# Swap by swap: a nanobody against an excisionase family protein

The target was a DNA binding domain-containing protein of the excisionase family, from Rhodobacterales.

Target sequence: MNTPDLYSPKELAKISGWPERRIRNLLRSGHLRHVRVGTSYLLPSSAISEYVERNMIEPLATSGRENSGS

Starting nanobody, numbered sequentially along the chain: QVQLVETGGGLVQAGGSLRLSCAASGRLSIFYYMAWFRQAPGTEREFVALIAPLGTTKYADSVKGRFVISRDNDKNMAYLQMNSLKSEDTAIYYCGAANIATALRDVLRGDMDYWGQGTQVTVSS

The predicted pose of the binder on its target:
């Protein structure tokens, strides 16, 4: 069974270079793959790249109107 | 403190092939785009190809079907396989890297965190 390493939003921000606030905003909006453990969120390190690359190929239905931190 | 070094440029006849390599001297995490741009004399630097950390690619229309970008994350390498070369492909080719936090539209315009020094590709007719 291949279980990915999981990171808190703070840890993921540190290793990815993304602002923690941006990661949490995307989590709250349902854009990042994650699990909840109690009141905490944990994400695989690939969650950010998955989100970015998904928007490169198949943007959301209202893609021209998303505020994803750019 | 990352340096990018391009290799593989040279002189080639039209219709021929070259493979460019880009080596990063520092660690690039899986959170970086790698890209190739080119600049011919008297023109602006233009986008050629981009590859995202998980392998998604984008190409300029002028090179689609002829060029293939790839990367080896373990070796901190990016590659550009250039086939069916034309005289219009003559340029200095630059490798670039940008954190995926940078908006894609800005990356495609050349907003890179790191640039290489460039390698000359000359296609003779």
């Amino acid at each position: 069974m291949n279980t990915p390493d999981l990171y808190s939003p703070k840890e993921l921000a540190k290793i990815s270079g993304w602002p923690e606030r941006r990661i949490r905003n995307l989590l709250r909006s349902g854009h990042l793959r994650h699990v909840r453990v109690g009141t905490s969120y944990l994400l695989p390190s690939s969650a950010i790249s998955e989100y970015v690359e998904r928007n490169m190929i198949e943007p959301l239905a209202t893609s021209g109107r998303e505020n994803s931190g750019s | 403190q990352v340096q990018l070094v391009e290799t593989g440029g040279g002189l080639v006849q039209a219709g021929g092939s070259l493979r460019l390599s880009c080596a990063a001297s520092g660690r690039l995490s899986i959170f970086y785009y790698m890209a190739w741009f080119r600049q011919a004399p008297g023109t602006e630097r233009e986008f050629v190809a981009l590859i995202a950390p998980l392998g998604t690619t984008k190409y300029a229309d002028s090179v689609k079907g002829r060029f293939v970008i790839s990367r080896d994350n373990d070796k901190n390498m990016a590659y550009l396989q250039m086939n069916s070369l034309k005289s219009e492909d003559t340029a200095i080719y630059y490798c670039g890297a940008a954190n995926i936090a940078t908006a894609l539209r800005d990356v495609l315009r050349g907003d890179m965190d790191y640039w290489g020094q460039g390698t000359q590709v000359t296609v003779s007719s």

Every structure here was modeled, and every verdict on binding is a prediction drawn from those models, not a measurement.

## Step 1: A52K and T56V

Swapping in A52K and T56V, both in CDR2, was predicted to diminish binding. A52 and T56 had rested against the target's E53 and M56, with T56 hydrogen bonding to E53 through both backbone and side chain. The variant could not be placed reliably. Valine lacks threonine's hydroxyl and lysine needs much more room than alanine, so either may have hurt. The starting design remained the baseline.

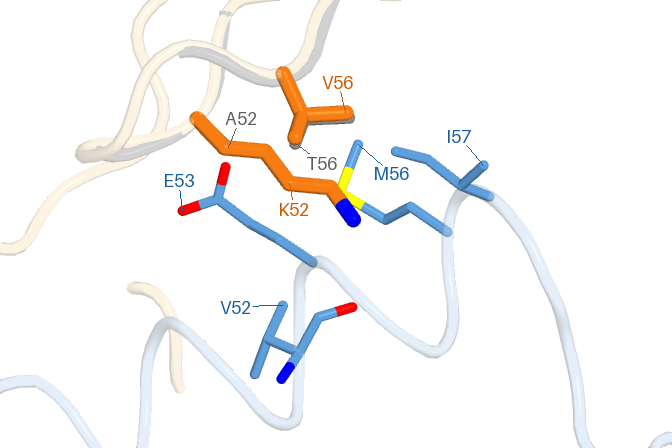
A52K and T56V overlaid on the baseline pose, with old side chains in gray, new ones in orange and target residues V52, E53, M56 and I57 in blue. Dashes in these pictures mark polar contacts in a single prediction; some don't hold up in repeat predictions, and the text doesn't count them.

## Step 2: L54S and I100L

The calculation disfavored L54S in CDR2 paired with I100L in CDR3. L54 had lain along the target's S49, E50 and E53, while I100 touched the target's W18, I48 and S49. No convincing binding mode emerged. Serine would offer the target helix less surface than leucine, but this step could not separate the swaps, and the pair was dropped.

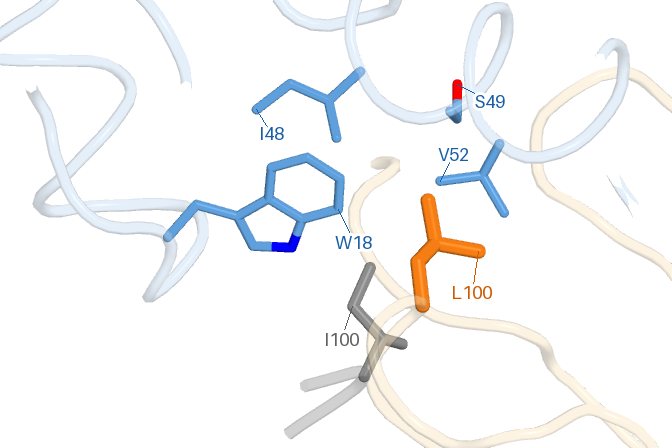
I100L beside target residues W18, I48, S49 and V52.

## Step 3: I30L and A101Y

With I30L in CDR1 and A101Y in CDR3, the nanobody was expected to be a much stronger binder. I30 had only grazed the target's S45 and S49, whereas L30 made a backbone hydrogen bond to S49. A101 had touched the target's W18 and hydrogen bonded through its backbone to R22. Y101 gave up that bond but covered both W18 and P19, and the binder's N99 gained a hydrogen bond to W18.

Aromatic rings pack well against tryptophan and proline, which may explain part of the gain, although neither swap was tested alone. Both entered the baseline.

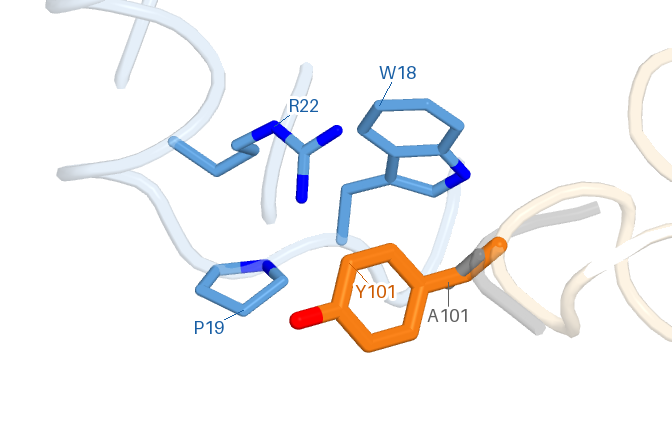
A101Y with the target's W18, P19 and R22.

## Step 4: I100L

On its own, I100L was predicted to boost binding. In the baseline, I100 had touched the target's W18, I48, S49 and V52. Leucine kept all but I48, and the binder's L30 lost its backbone bond to S49, so the contacts did not explain the gain. The result hinted that L54S had been the trouble in step 2, though the background had changed since then. L100 was carried forward with L30 and Y101.

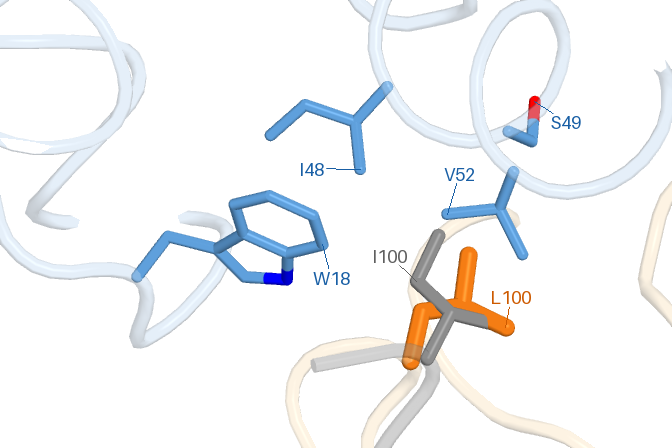
I100L among target residues W18, I48, S49 and V52.

## Step 5: L104I and D106N

The CDR3 swaps L104I and D106N were strongly disfavored by the calculation. L104 had leaned on the target's M56, while D106 had no lasting partner on the target. The variant's position was uncertain. Isoleucine branches closer to the backbone and may have fitted M56 poorly, or losing the aspartate's charge may have altered the loop. Neither swap was kept.

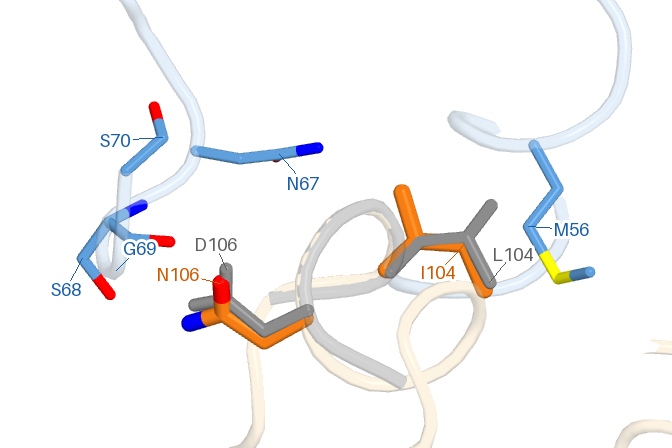
L104I and D106N overlaid on the baseline pose, near the target's M56 and N67 through S70.

## Step 6: L30Y and L54R

Combining L30Y with L54R was expected to make a far weaker binder. L30 had sat against the target's S45, and L54 had spanned S49, E50 and E53, with a backbone bond to E53. Arginine might seem a natural partner for those glutamates, yet the model found no dependable fit. One or both larger side chains may have been hard to accommodate. The baseline stood.

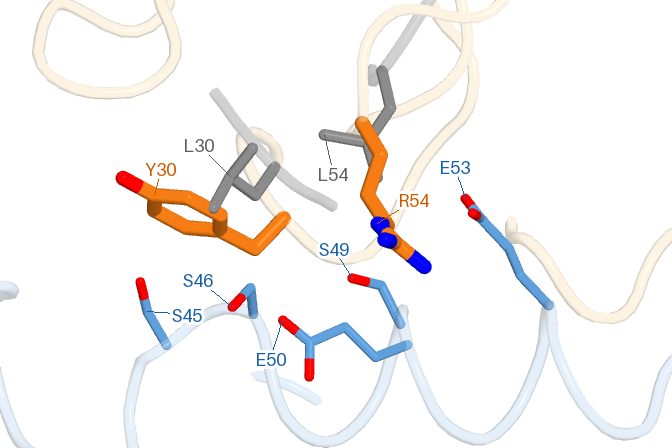
L30Y and L54R with target residues S45, S46, S49, E50 and E53.

## Step 7: Y33R

Y33R, in CDR1, was predicted to diminish binding sharply. The tyrosine had packed against the target's V52 and M56. Arginine merely brushed V52, and the nanobody shifted on the target. Valine and methionine are nonpolar, so a flexible, charged side chain was probably a poor substitute for a broad ring. Y33 stayed.

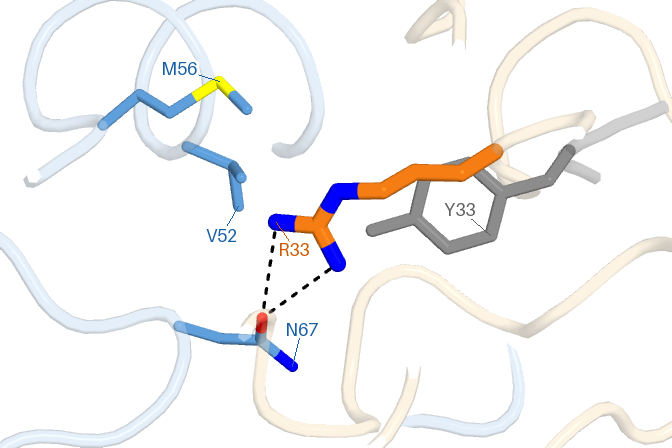
Y33R near the target's V52, M56 and N67.

## Step 8: R105A and D106T

Predicted binding was essentially unchanged by R105A and D106T. Neither CDR3 position held a steady contact before or after the swaps, although the pose moved. R105 had hydrogen bonded to the target's S70 in the starting design, but that link was already absent from the baseline. These charges seemed to contribute little as a pair, and the swaps were not adopted.

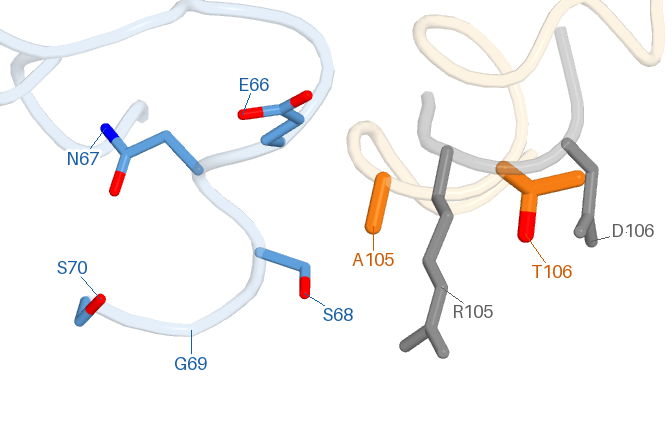
R105A and D106T alongside target residues E66 through S70.

## Step 9: F31M and Y101L

The calculation heavily disfavored F31M together with Y101L. F31, in CDR1, had nestled against the target's L12, I15 and S16, and Y101 had covered W18 and P19. With both rings gone, no trustworthy complex was found. The replacements were hydrophobic, which suggested that shape mattered as well as greasiness at one or both sites. The baseline kept its rings.

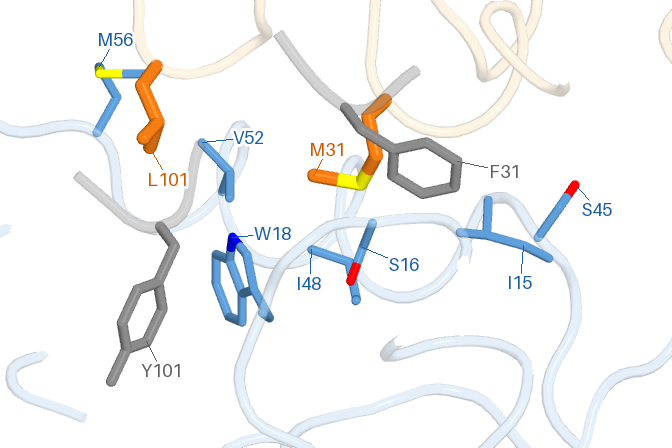
F31M and Y101L with target residues including I15, S16, W18 and I48.

## Step 10: A103D

A103D was expected to leave binding about where it was. The pose shifted, but neither alanine nor aspartate at this CDR3 position engaged the target consistently. The new charge was probably tolerated because it could stay in water. With nothing gained, the baseline was retained.

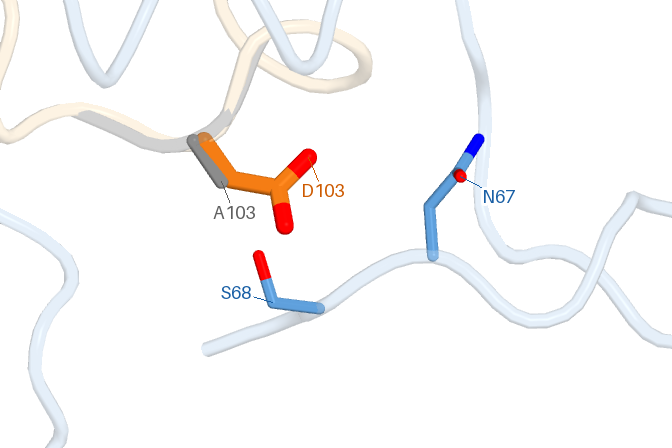
A103D near the target's N67 and S68.

## Step 11: L54Y and N99L

A much weaker binder was expected from L54Y plus N99L. L54 had packed along the target helix at S49, E50 and E53, while N99, in CDR3, had hydrogen bonded to the target's S16 backbone and to W18. The variant had no well-defined placement. A leucine side chain cannot make those bonds, and tyrosine may have crowded the helix. Both swaps were discarded.

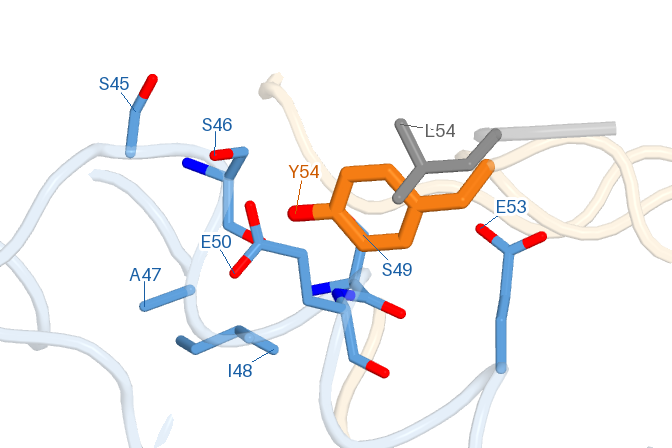
L54Y overlaid on the baseline pose, beside target residues S45 through E50 and E53.

## Step 12: F31Y and L54I

Together, F31Y and L54I were predicted to diminish binding greatly. F31 had met the target's L12, I15 and S16, and L54 its S49, E50 and E53, but the variant's model was too uncertain to show what replaced those contacts. Both swaps were chemically modest. Still, a hydroxyl can be costly beside nonpolar residues, and moving a branch point can spoil close packing. The baseline held.

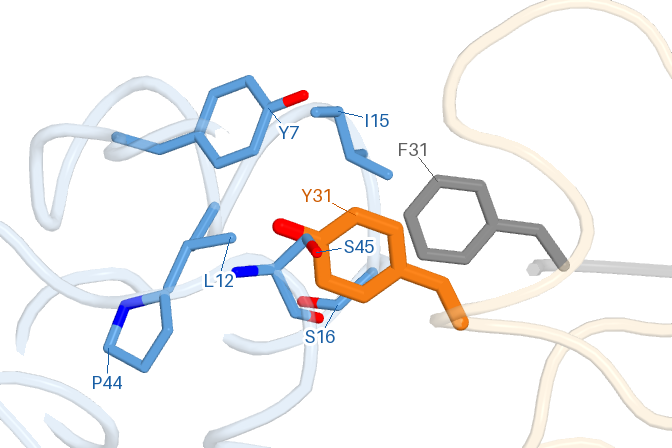
F31Y with target residues including Y7, L12, I15 and S16.

## Step 13: L100Y

L100Y was strongly disfavored by the calculation. Leucine had fitted against the target's W18, S49 and V52, and with tyrosine there the nanobody found no clear seat. Both isoleucine and leucine had been accommodated here, so the longer, rigid, polar-tipped side chain was probably more than the site could take. L100 remained.

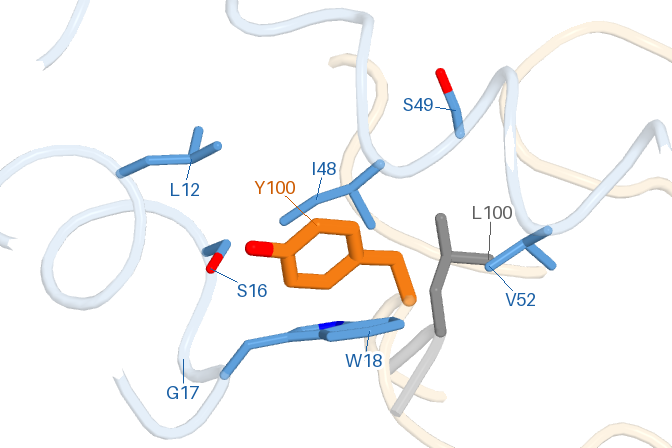
L100Y overlaid on the baseline pose, among target residues including W18, I48, S49 and V52.

## Step 14: T56G

The T56G variant was expected to be a far weaker binder. Threonine had hydrogen bonded to the target's E53 and packed against E53 and M56. The glycine variant could not be positioned with confidence, plausibly because it lost the side-chain bond and packing while making CDR2 floppier. Unlike step 1, this isolated position 56, and the threonine was kept.

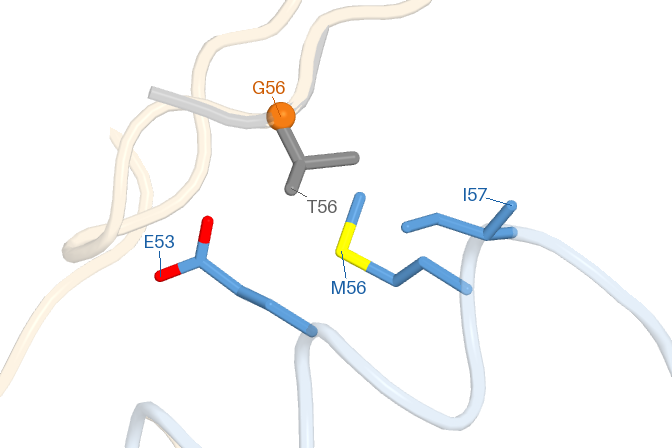
T56G overlaid on the baseline pose, with the target's E53, M56 and I57.

## Step 15: F31L and Y101F

Pairing F31L with Y101F was predicted to diminish binding steeply. No reliable arrangement replaced the one in which F31 met the target's L12, I15 and S16 and Y101 met W18 and P19. Position 101 kept its ring this time, so the lost ring at 31 was a reasonable suspect, but a role for the tyrosine hydroxyl could not be excluded. The pair was set aside.

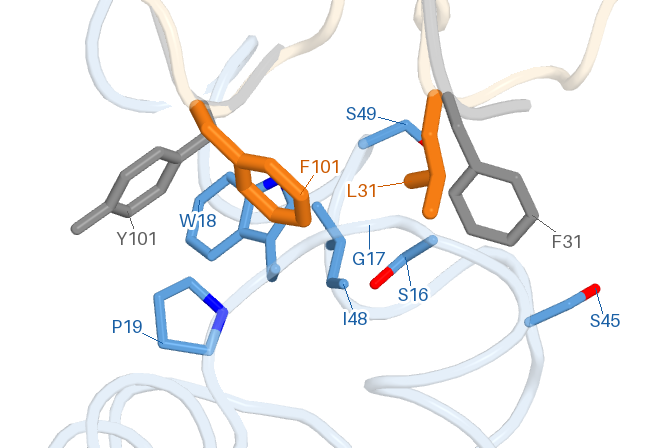
F31L and Y101F overlaid on the baseline pose, near target residues including S16, W18, P19 and I48.

## Step 16: Y33I and T56Y

Y33I with T56Y was disfavored by a wide margin in the calculation. Both original residues had touched the target's M56, with Y33 also reaching V52 and T56 bonding to E53. The new complex was poorly defined. Isoleucine may have fallen short of the ring's reach, while a tyrosine at 56 would carry its hydroxyl much farther out than threonine did. The baseline was unchanged.

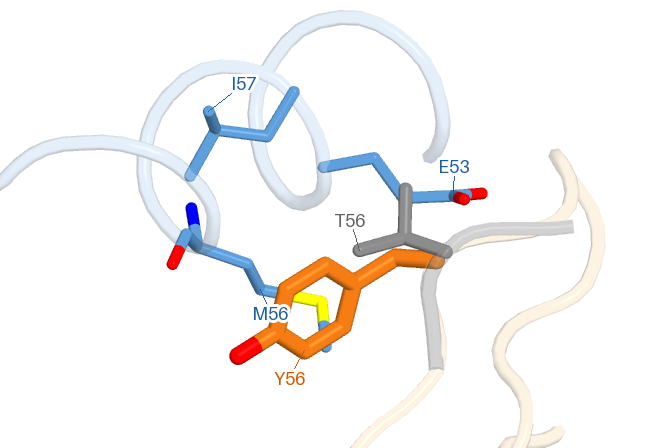
T56Y overlaid on the baseline pose, beside target residues E53, M56 and I57.

## Step 17: N99H

N99H was expected to give a much weaker binder. Histidine preserved the hydrogen bond to the target's S16 backbone and added packing against G17, but lost the bond to W18. The nanobody also shifted: its L30 regained a backbone bond to the target's S49, while its F31 lost touch with L12. The bulkier ring may have nudged the interface out of its better fit, so N99 stayed.

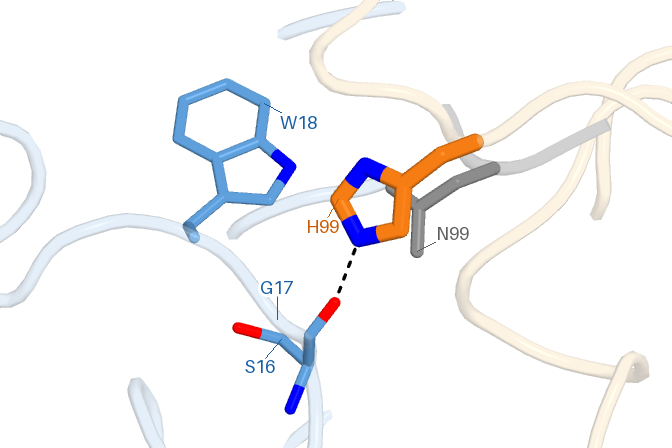
N99H with the target's S16, G17 and W18.

## Step 18: Y101M

The calculation disfavored Y101M. Methionine touched the same target residues as tyrosine, W18 and P19, so the partners alone did not account for the drop. A flat, rigid ring probably matched that surface better than a flexible chain. Y101 was retained.

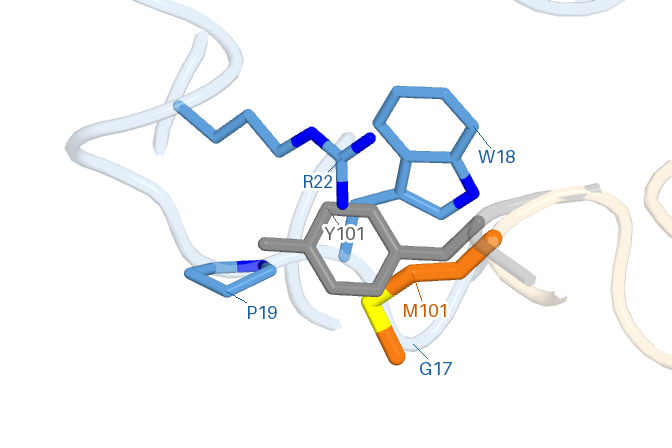
Y101M beside target residues G17, W18, P19 and R22.

## Step 19: G55P and L100V

G55P in CDR2 and L100V in CDR3 were predicted to diminish binding severely. G55 had made a backbone hydrogen bond to the target's E53, and L100 had contacted W18, S49 and V52. The model offered no credible pose for the variant. Proline lacks a backbone NH and restricts loop shape, while valine has less reach than leucine, so either could have been responsible. Neither was carried forward.

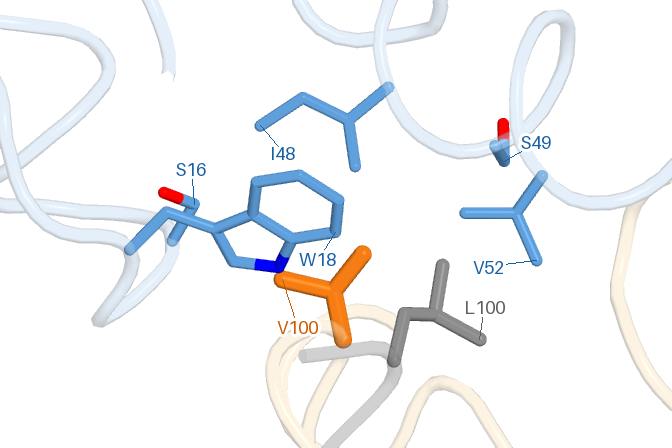
L100V overlaid on the baseline pose, with the target's S16, W18, I48, S49 and V52.

## The final design: I30L, I100L and A101Y

The best design was the baseline reached in step 4. Its interface was modeled with confidence, and it was expected to be a far stronger binder than the starting nanobody.

Final sequence: QVQLVETGGGLVQAGGSLRLSCAASGRLSLFYYMAWFRQAPGTEREFVALIAPLGTTKYADSVKGRFVISRDNDKNMAYLQMNSLKSEDTAIYYCGAANLYTALRDVLRGDMDYWGQGTQVTVSS

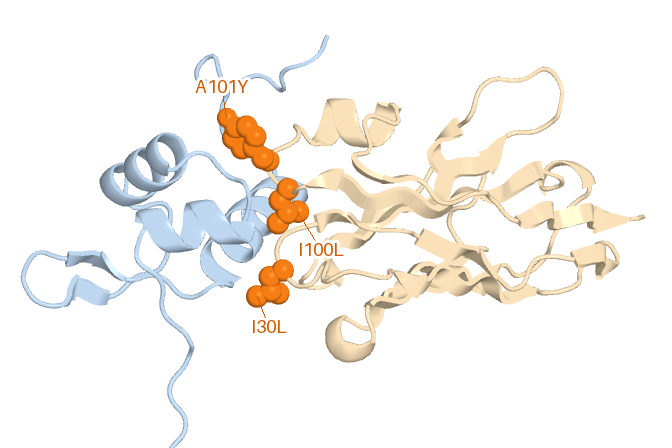
The whole final complex, with the target in pale blue, the binder in pale orange and the I30L, I100L and A101Y side chains as orange spheres.

## What this target wants from a binder

Around the target's W18, the predictions favored a precise set of CDR3 side chains. Asparagine at 99 supplied hydrogen bonds to W18 and the S16 backbone. Leucine at 100 did better than isoleucine and far better than tyrosine. Tyrosine at 101 covered W18 and P19 and outperformed methionine.

In CDR1, the favored design placed F31 against the target's L12, I15 and S16, and Y33 against V52 and M56. Its L30 touched the target's S45, though that swap's own contribution was never isolated.

Along the target helix from S49 to M56, the predictions favored leaving CDR2 intact. The binder's A52, P53, L54 and K58 provided packing, the backbone of residues 54 to 56 hydrogen bonded to the target's E53, and T56 added a small side chain with a hydroxyl for the same glutamate. L104 in CDR3 helped cover the target's M56.

The clearest things to avoid, each disfavored as a lone swap, were arginine at 33, glycine at 56, histidine at 99, tyrosine at 100 and, less severely, methionine at 101. Every variant that changed F31 or L54 also lost ground, although always with another swap alongside. The swaps tried at 103, and at 105 and 106 together, made little predicted difference at positions that held no steady contact with the target.